# Minibinder design review: TfoX N-terminal domain-containing protein

The target is a TfoX N-terminal domain-containing protein from Actinomycetota.

Target sequence: MAVAASGKGGLMVRVPPEDTAKLLDRAHVSPMVMGGRETRGWLRIDAEGVKTKRQLESWVSRGAGYARSLPPK

Starting binder: SEEERIIEGIFVLALDMLRDEAEEGFIKPSDVRRARSLFNSYLRAFSRGDEAGKRKFFADFRRWAEATGMEAMYNMIASLLQ

Folding the sequences together gives this model.
Amino acid sequence: MAVAASGKGGLMVRVPPEDTAKLLDRAHVSPMVMGGRETRGWLRIDAEGVKTKRQLESWVSRGAGYARSLPPK
Amino acid sequence: SEEERIIEGIFVLALDMLRDEAEEGFIKPSDVRRARSLFNSYLRAFSRGDEAGKRKFFADFRRWAEATGMEAMYNMIASLLQ
Repeated sequence: MAVAASGKGGLMVRVPPEDTAKLLDRAHVSPMVMGGRETRGWLRIDAEGVKTKRQLESWVSRGAGYARSLPPK
Repeated sequence: SEEERIIEGIFVLALDMLRDEAEEGFIKPSDVRRARSLFNSYLRAFSRGDEAGKRKFFADFRRWAEATGMEAMYNMIASLLQ
């Protein structure tokens, strides 16, 4: 499918493990893959799902908020 | 600004993923430090309206991504910022 070949763009988002299954059911949400490997704990929101500034801000706030809530490394 | 805050959030997420990648041994800790330096340079260029600085970031970040195998991250971030 030609659309899959252009899988550029989108946003990577860290999410709580308990939210993963329900978020994956949403349109435009898929497992994050880096270097041919699925990156556990991360989701990809494709370009259509972050097309508007509001959509982008919403996902960025969710992910960055969660990341900041985690214990220091 | 609102846009600057969103960009900062994108970079927070990217760095958090890169720290995970380094922990797994797919990239080096120095690769993460270099990416952080690049992201900070972009934020400075953005806040100053420095268009040449923004262009330098994309060139340097693309080169970094090619060297580390993080091309997917480059493509995603470049698409969001442009």

All structures and binding outcomes here come from computation, not measurement.

## The surface around target W42 and the facing helix

Round 1 makes M17F in the binder's helix 1 and F26Y in the following loop. Computationally, this variant binds more favorably than the starting design. F17 keeps the methionine's contacts with target M12, T39 and W42 and trades target M32 for M34, while Y26 lies against target R37 as F26 did. An aromatic ring plausibly suits this methionine and tryptophan surface, though neither substitution is tested alone. Both carry forward.

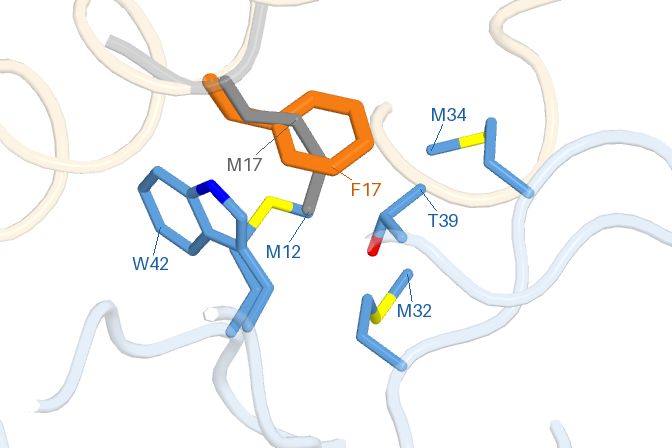
M17F beside target M12, M32, M34, T39 and W42, with the old side chain gray, the new one orange and target residues blue. The close-ups each come from a single predicted structure, whose polar contacts are dashed; a bond that most other predictions lack is treated as absent in the text.

Round 2 evaluates G9A, L13R and S79K, and the result is a far looser predicted binder than the running best. Beforehand, binder L13 rests on target V13, W42, G63 and A64, while the other two positions only graze the target. The variant has no reliable modelled placement. Burying arginine on a nonpolar patch could be costly, but the blame cannot be apportioned, and all three are dropped.

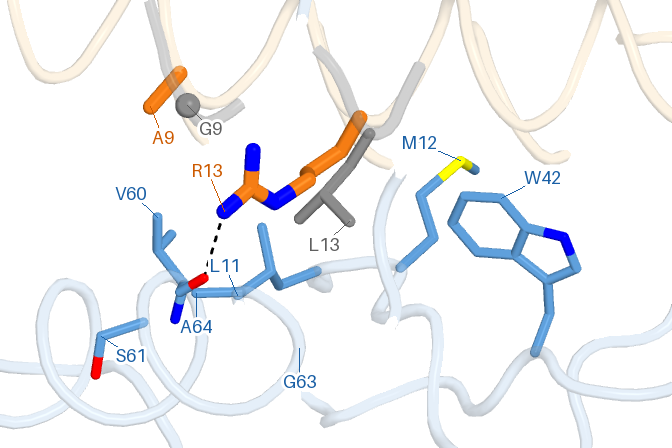
L13R and G9A near target W42, V60, G63 and A64.

Round 3 places I6L and F17D in the running best, and the prediction is strongly unfavorable to binding. Binder I6 had packed against target K53, L56 and E57, and F17 against the patch around target W42; the variant cannot be docked with confidence. Replacing a large hydrophobe with a small charge seems the harsher change. Neither is kept.

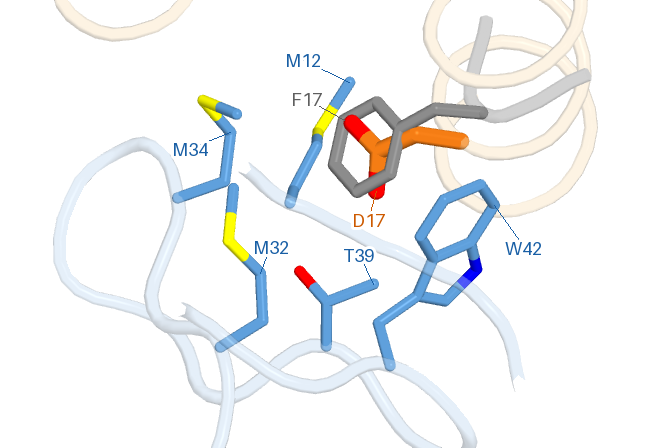
F17D among target M12, M32, M34, T39 and W42.

Round 4 tries D16S. Next to the running best, this variant is predicted to bind better. Serine gives up a salt bridge to target R14 but stays against target W42, and binder V12 gains packing on target A64 and R68. Binder D20 already pairs with that arginine, so a second acid may be worth less than letting the helix settle closer. D16S joins the running best.

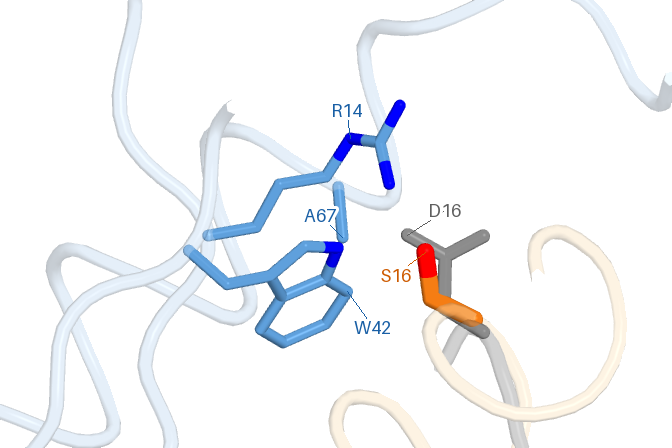
D16S with target R14, W42 and A67.

## The polar rim and the loop around target G10

Round 5 introduces N75H in helix 4, after which the binder is expected to hold the target about as tightly as the running best. Histidine packs against target K8, which asparagine only brushed. Contact with a flexible lysine may be worth little, and N75 stays.

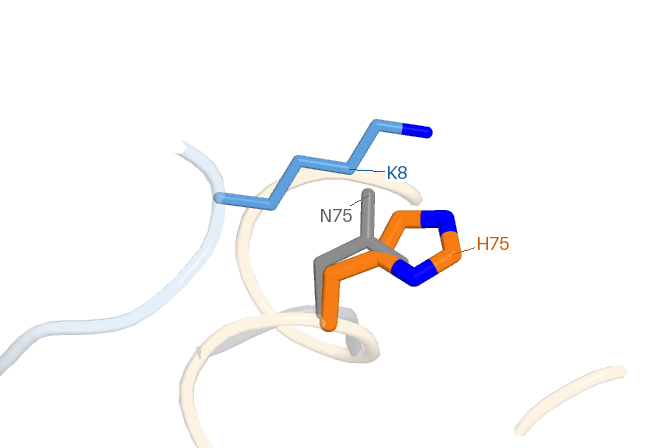
N75H beside target K8.

Round 6 makes E21Q, and computationally the variant binds comparably to the running best. The salt bridge to target R37 becomes a hydrogen bond, suggesting that a neutral polar partner suffices here. E21 is retained.

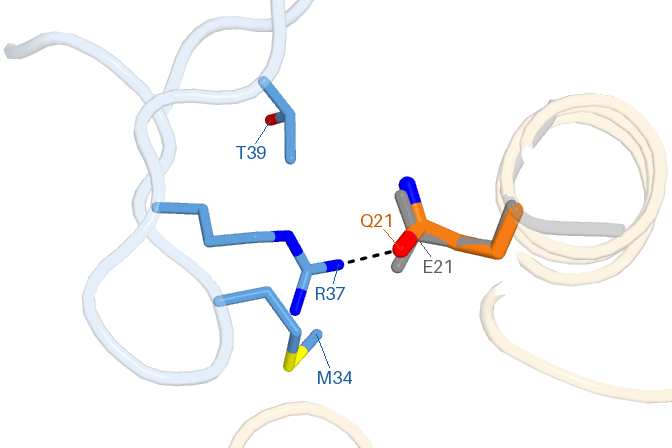
E21Q near target M34, R37 and T39.

Round 7 evaluates S79M with L80Q, giving a looser predicted binder than the running best. M79 makes fuller contact with target G9 than serine did. Q80 keeps target L56 and hydrogen-bonds to the backbone of target G10, but loses leucine's packing on target L11. The new bond may not repay the lost hydrophobic contact, although the substitutions are not separated. Both are set aside.

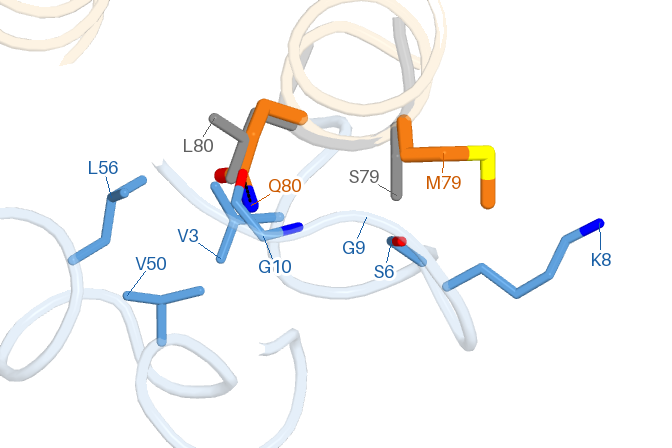
L80Q and S79M near target K8, G9, G10, V50 and L56.

Round 8 puts E3Y and D20N into the running best, and the pair seems unfavorable to binding in the model. Y3 leans on target K53, which glutamate hardly reached. N20 loses both the salt bridge to target R14 and the hydrogen bond to target W42, merely skimming target T39, and binder V12 comes off target A64. Losing the aspartate's interactions is the likelier cause. Neither carries forward.

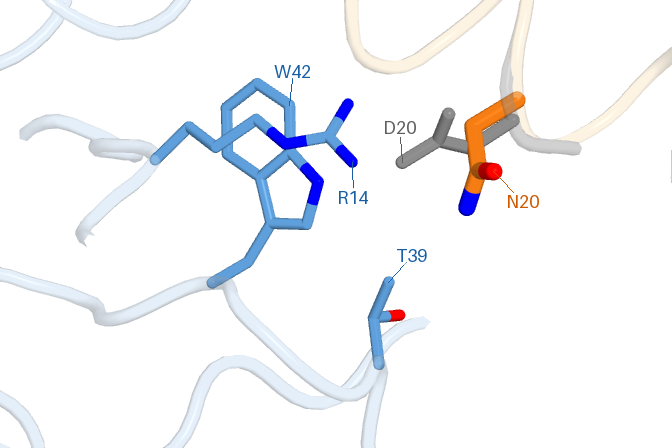
D20N with target R14, T39 and W42.

## The nonpolar faces of binder helices 1 and 4

Round 9 combines F17Q and M76L. Next to the running best, the variant is predicted to bind far worse. Q17 still meets target M12, M34 and W42 but loses target T39. L76 keeps target G10 and M32 and adds target G9, while giving up target L11 and R44. A polar amide on a greasy patch and leucine's shorter reach could each contribute. F17 and M76 remain.

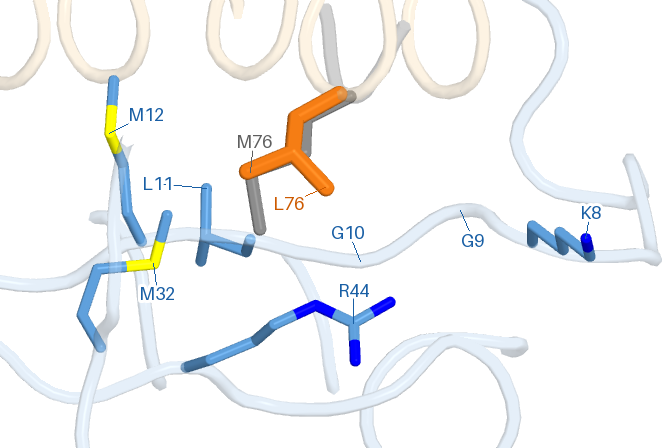
M76L among target G9, G10, L11, M12, M32 and R44.

Round 10 makes G9A alone in the binder, which is then expected to bind much less tightly than the running best. Glycine just skirts target V60 and A64; alanine presses on target V60, and binder V12 loses target A64. The added methyl probably props the helices apart, so more contact here means a poorer fit. This substitution could by itself account for round 2, and it is discarded.

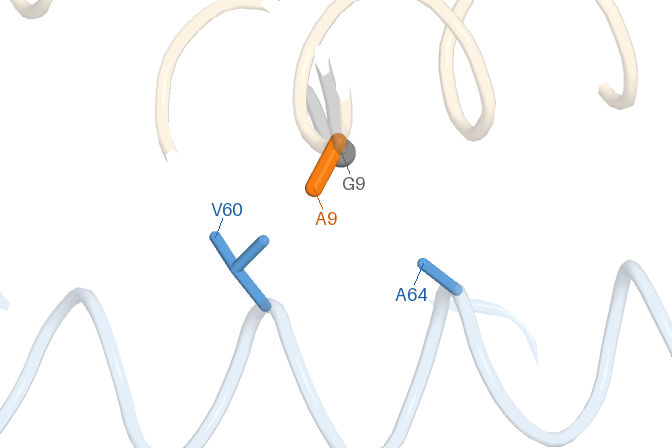
Binder G9A facing target V60 and A64.

Round 11 evaluates I6Y, E21Q and E23Y, and the modelled binder is far looser than the running best. Y6 trades target K53 for V60, Q21 again hydrogen-bonds to target R37, and Y23 packs on the previously grazed target K73. Elsewhere, binder L13 loses target W42 and binder L80 loses target L11. Since E21Q alone is neutral, suspicion falls on the tyrosines, especially a bulky Y6 that may displace both helices. None is adopted.

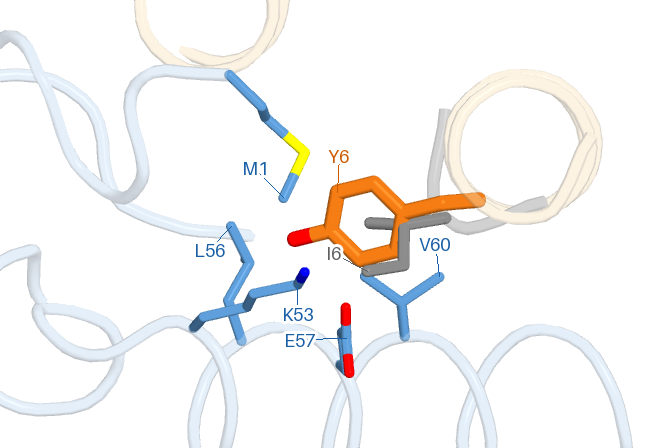
I6Y against target K53, L56, E57 and V60.

Round 12 places E3V and L13E in the running best, with a strongly unfavorable effect on computed binding. Position 3 stays in faint contact with target K53. E13 retains leucine's neighbors, target W42, G63 and A64, adds target V13, and hydrogen-bonds to the backbone of target R14 and A64. Those gains probably cannot pay for stripping water from a carboxylate, though L13E is not isolated. The pair is dropped.

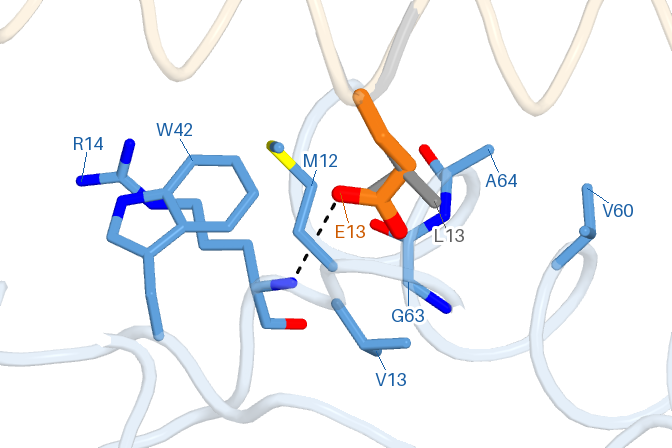
L13E among target V13, R14, W42, G63 and A64.

## The edges near target K53, K8 and R68

Round 13 tries E3I. Next to the running best, the variant is predicted to bind about equally well. Isoleucine turns a glancing contact with target K53 into packing, with no evident benefit, so this position appears not to require an acid. E3 stays.

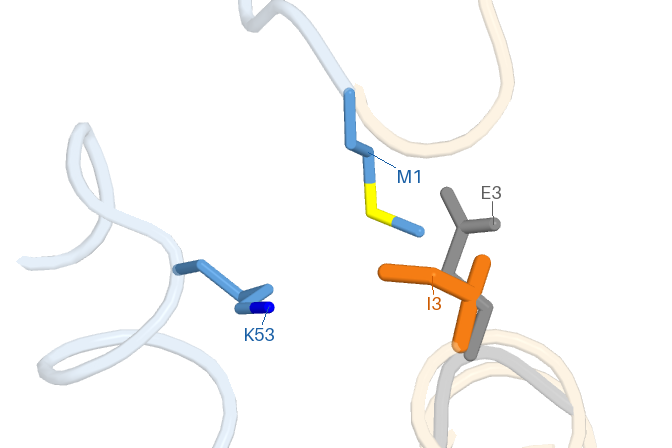
E3I beside target M1 and K53.

Round 14 brings R19H and N75T, following which the binder is expected to bind about as tightly as the running best. Neither residue at position 19 engages the target consistently. T75 settles against target K8, as histidine did, again suggesting a permissive edge. The running best is unchanged.

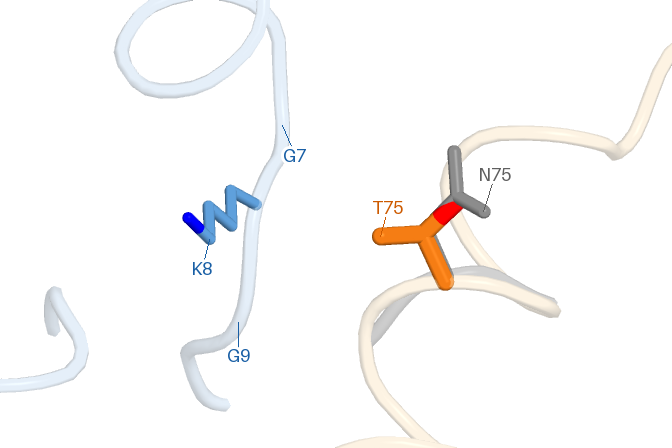
N75T near target G7, K8 and G9.

Round 15 makes V12A, and computationally the variant binds less favorably than the running best. Valine packs on target A64 and R68, whereas alanine keeps no lasting contact, presumably being too short. This supports the idea that the packing gained in round 4 matters, and V12 is kept.

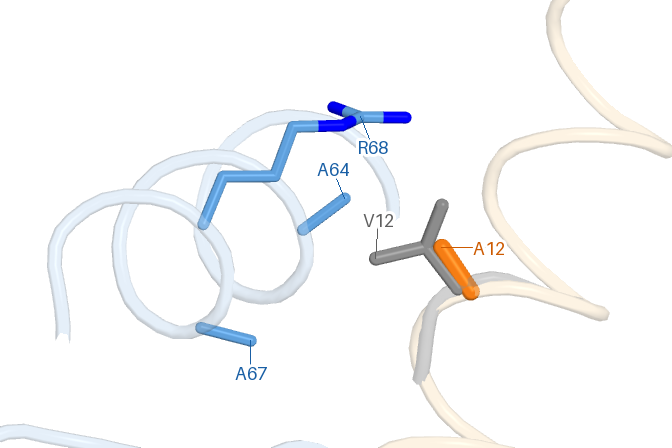
V12A opposite target A64, A67 and R68.

## Binder helix 4 and the start of helix 1

Round 16 evaluates G9A with M76K, yielding a far looser predicted binder than the running best. No trustworthy complex emerges. Binder M76 had touched target G10, L11, M32 and R44, so lysine would bring a positive charge near hydrophobes and an arginine. Yet G9A is very damaging alone, leaving the cost of M76K unknown. Both are rejected.

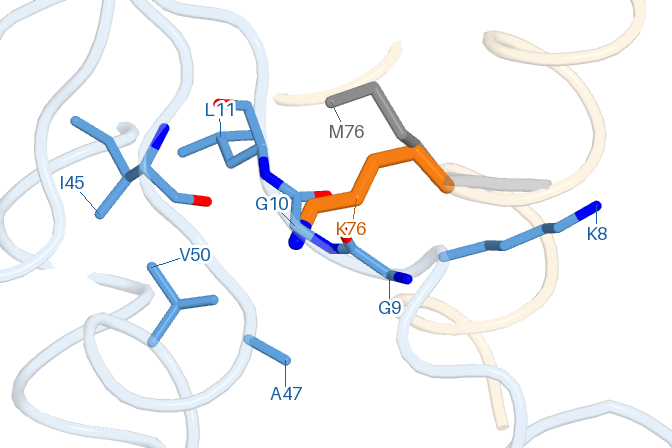
M76K, with the variant laid onto the earlier design's pose, near target K8, G9, G10 and L11.

Round 17 places E2R, S47D and A72L in the running best, and the set seems favorable to predicted binding. R2 replaces a like-charge approach to target E57 with a salt bridge, though it now sits near the positive target K53, which gains a salt bridge from binder E3. L72 extends alanine's contact with target M34 to target M32, which binder M76 releases. Position 47, in helix 2, makes no steady contact either way. Charge pairing, fuller methionine packing or both may explain the gain, and all three carry forward.

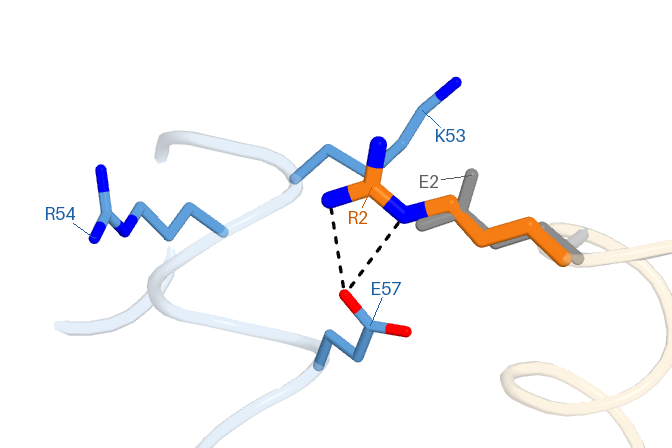
E2R with target K53, R54 and E57.

## What the target wants from a binder

The best design overall carries E2R, D16S, M17F, F26Y, S47D and A72L. Its interface is confidently modelled, and it is predicted to bind far better than the start.

Final binder: SREERIIEGIFVLALSFLRDEAEEGYIKPSDVRRARSLFNSYLRAFDRGDEAGKRKFFADFRRWAEATGMELMYNMIASLLQ

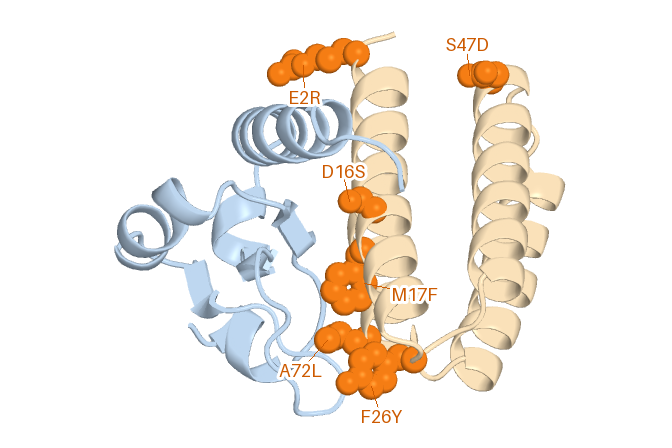
The final complex, with the target pale blue, the binder pale orange and side chains that differ from the start as orange spheres.

The predictions favor a hydrophobic center on two binder helices. Helix 1 supplies I6 against target L56, V12 against target A64 and R68, and L13 and aromatic F17 around target W42, with glycine at position 9 for close approach. Helix 4 lays M70, L72 and M73 over the target's methionines and reaches target L11 with M76 and L80.

Around that center, they favor an acid at binder position 20 for target R14 and W42, serine over aspartate at 16, and possibly arginine at 2 for target E57. Binder positions 3, 19, 21 and 75 tolerate some variation without predicted gain.

They disfavor enlarging binder G9 or trimming V12, both shown by single substitutions. With less certainty, since the evidence comes from combinations, they argue against charge at 13, polar or charged residues at 17 and 80, a bulky ring at 6, a shorter side chain at 76 and neutralizing D20.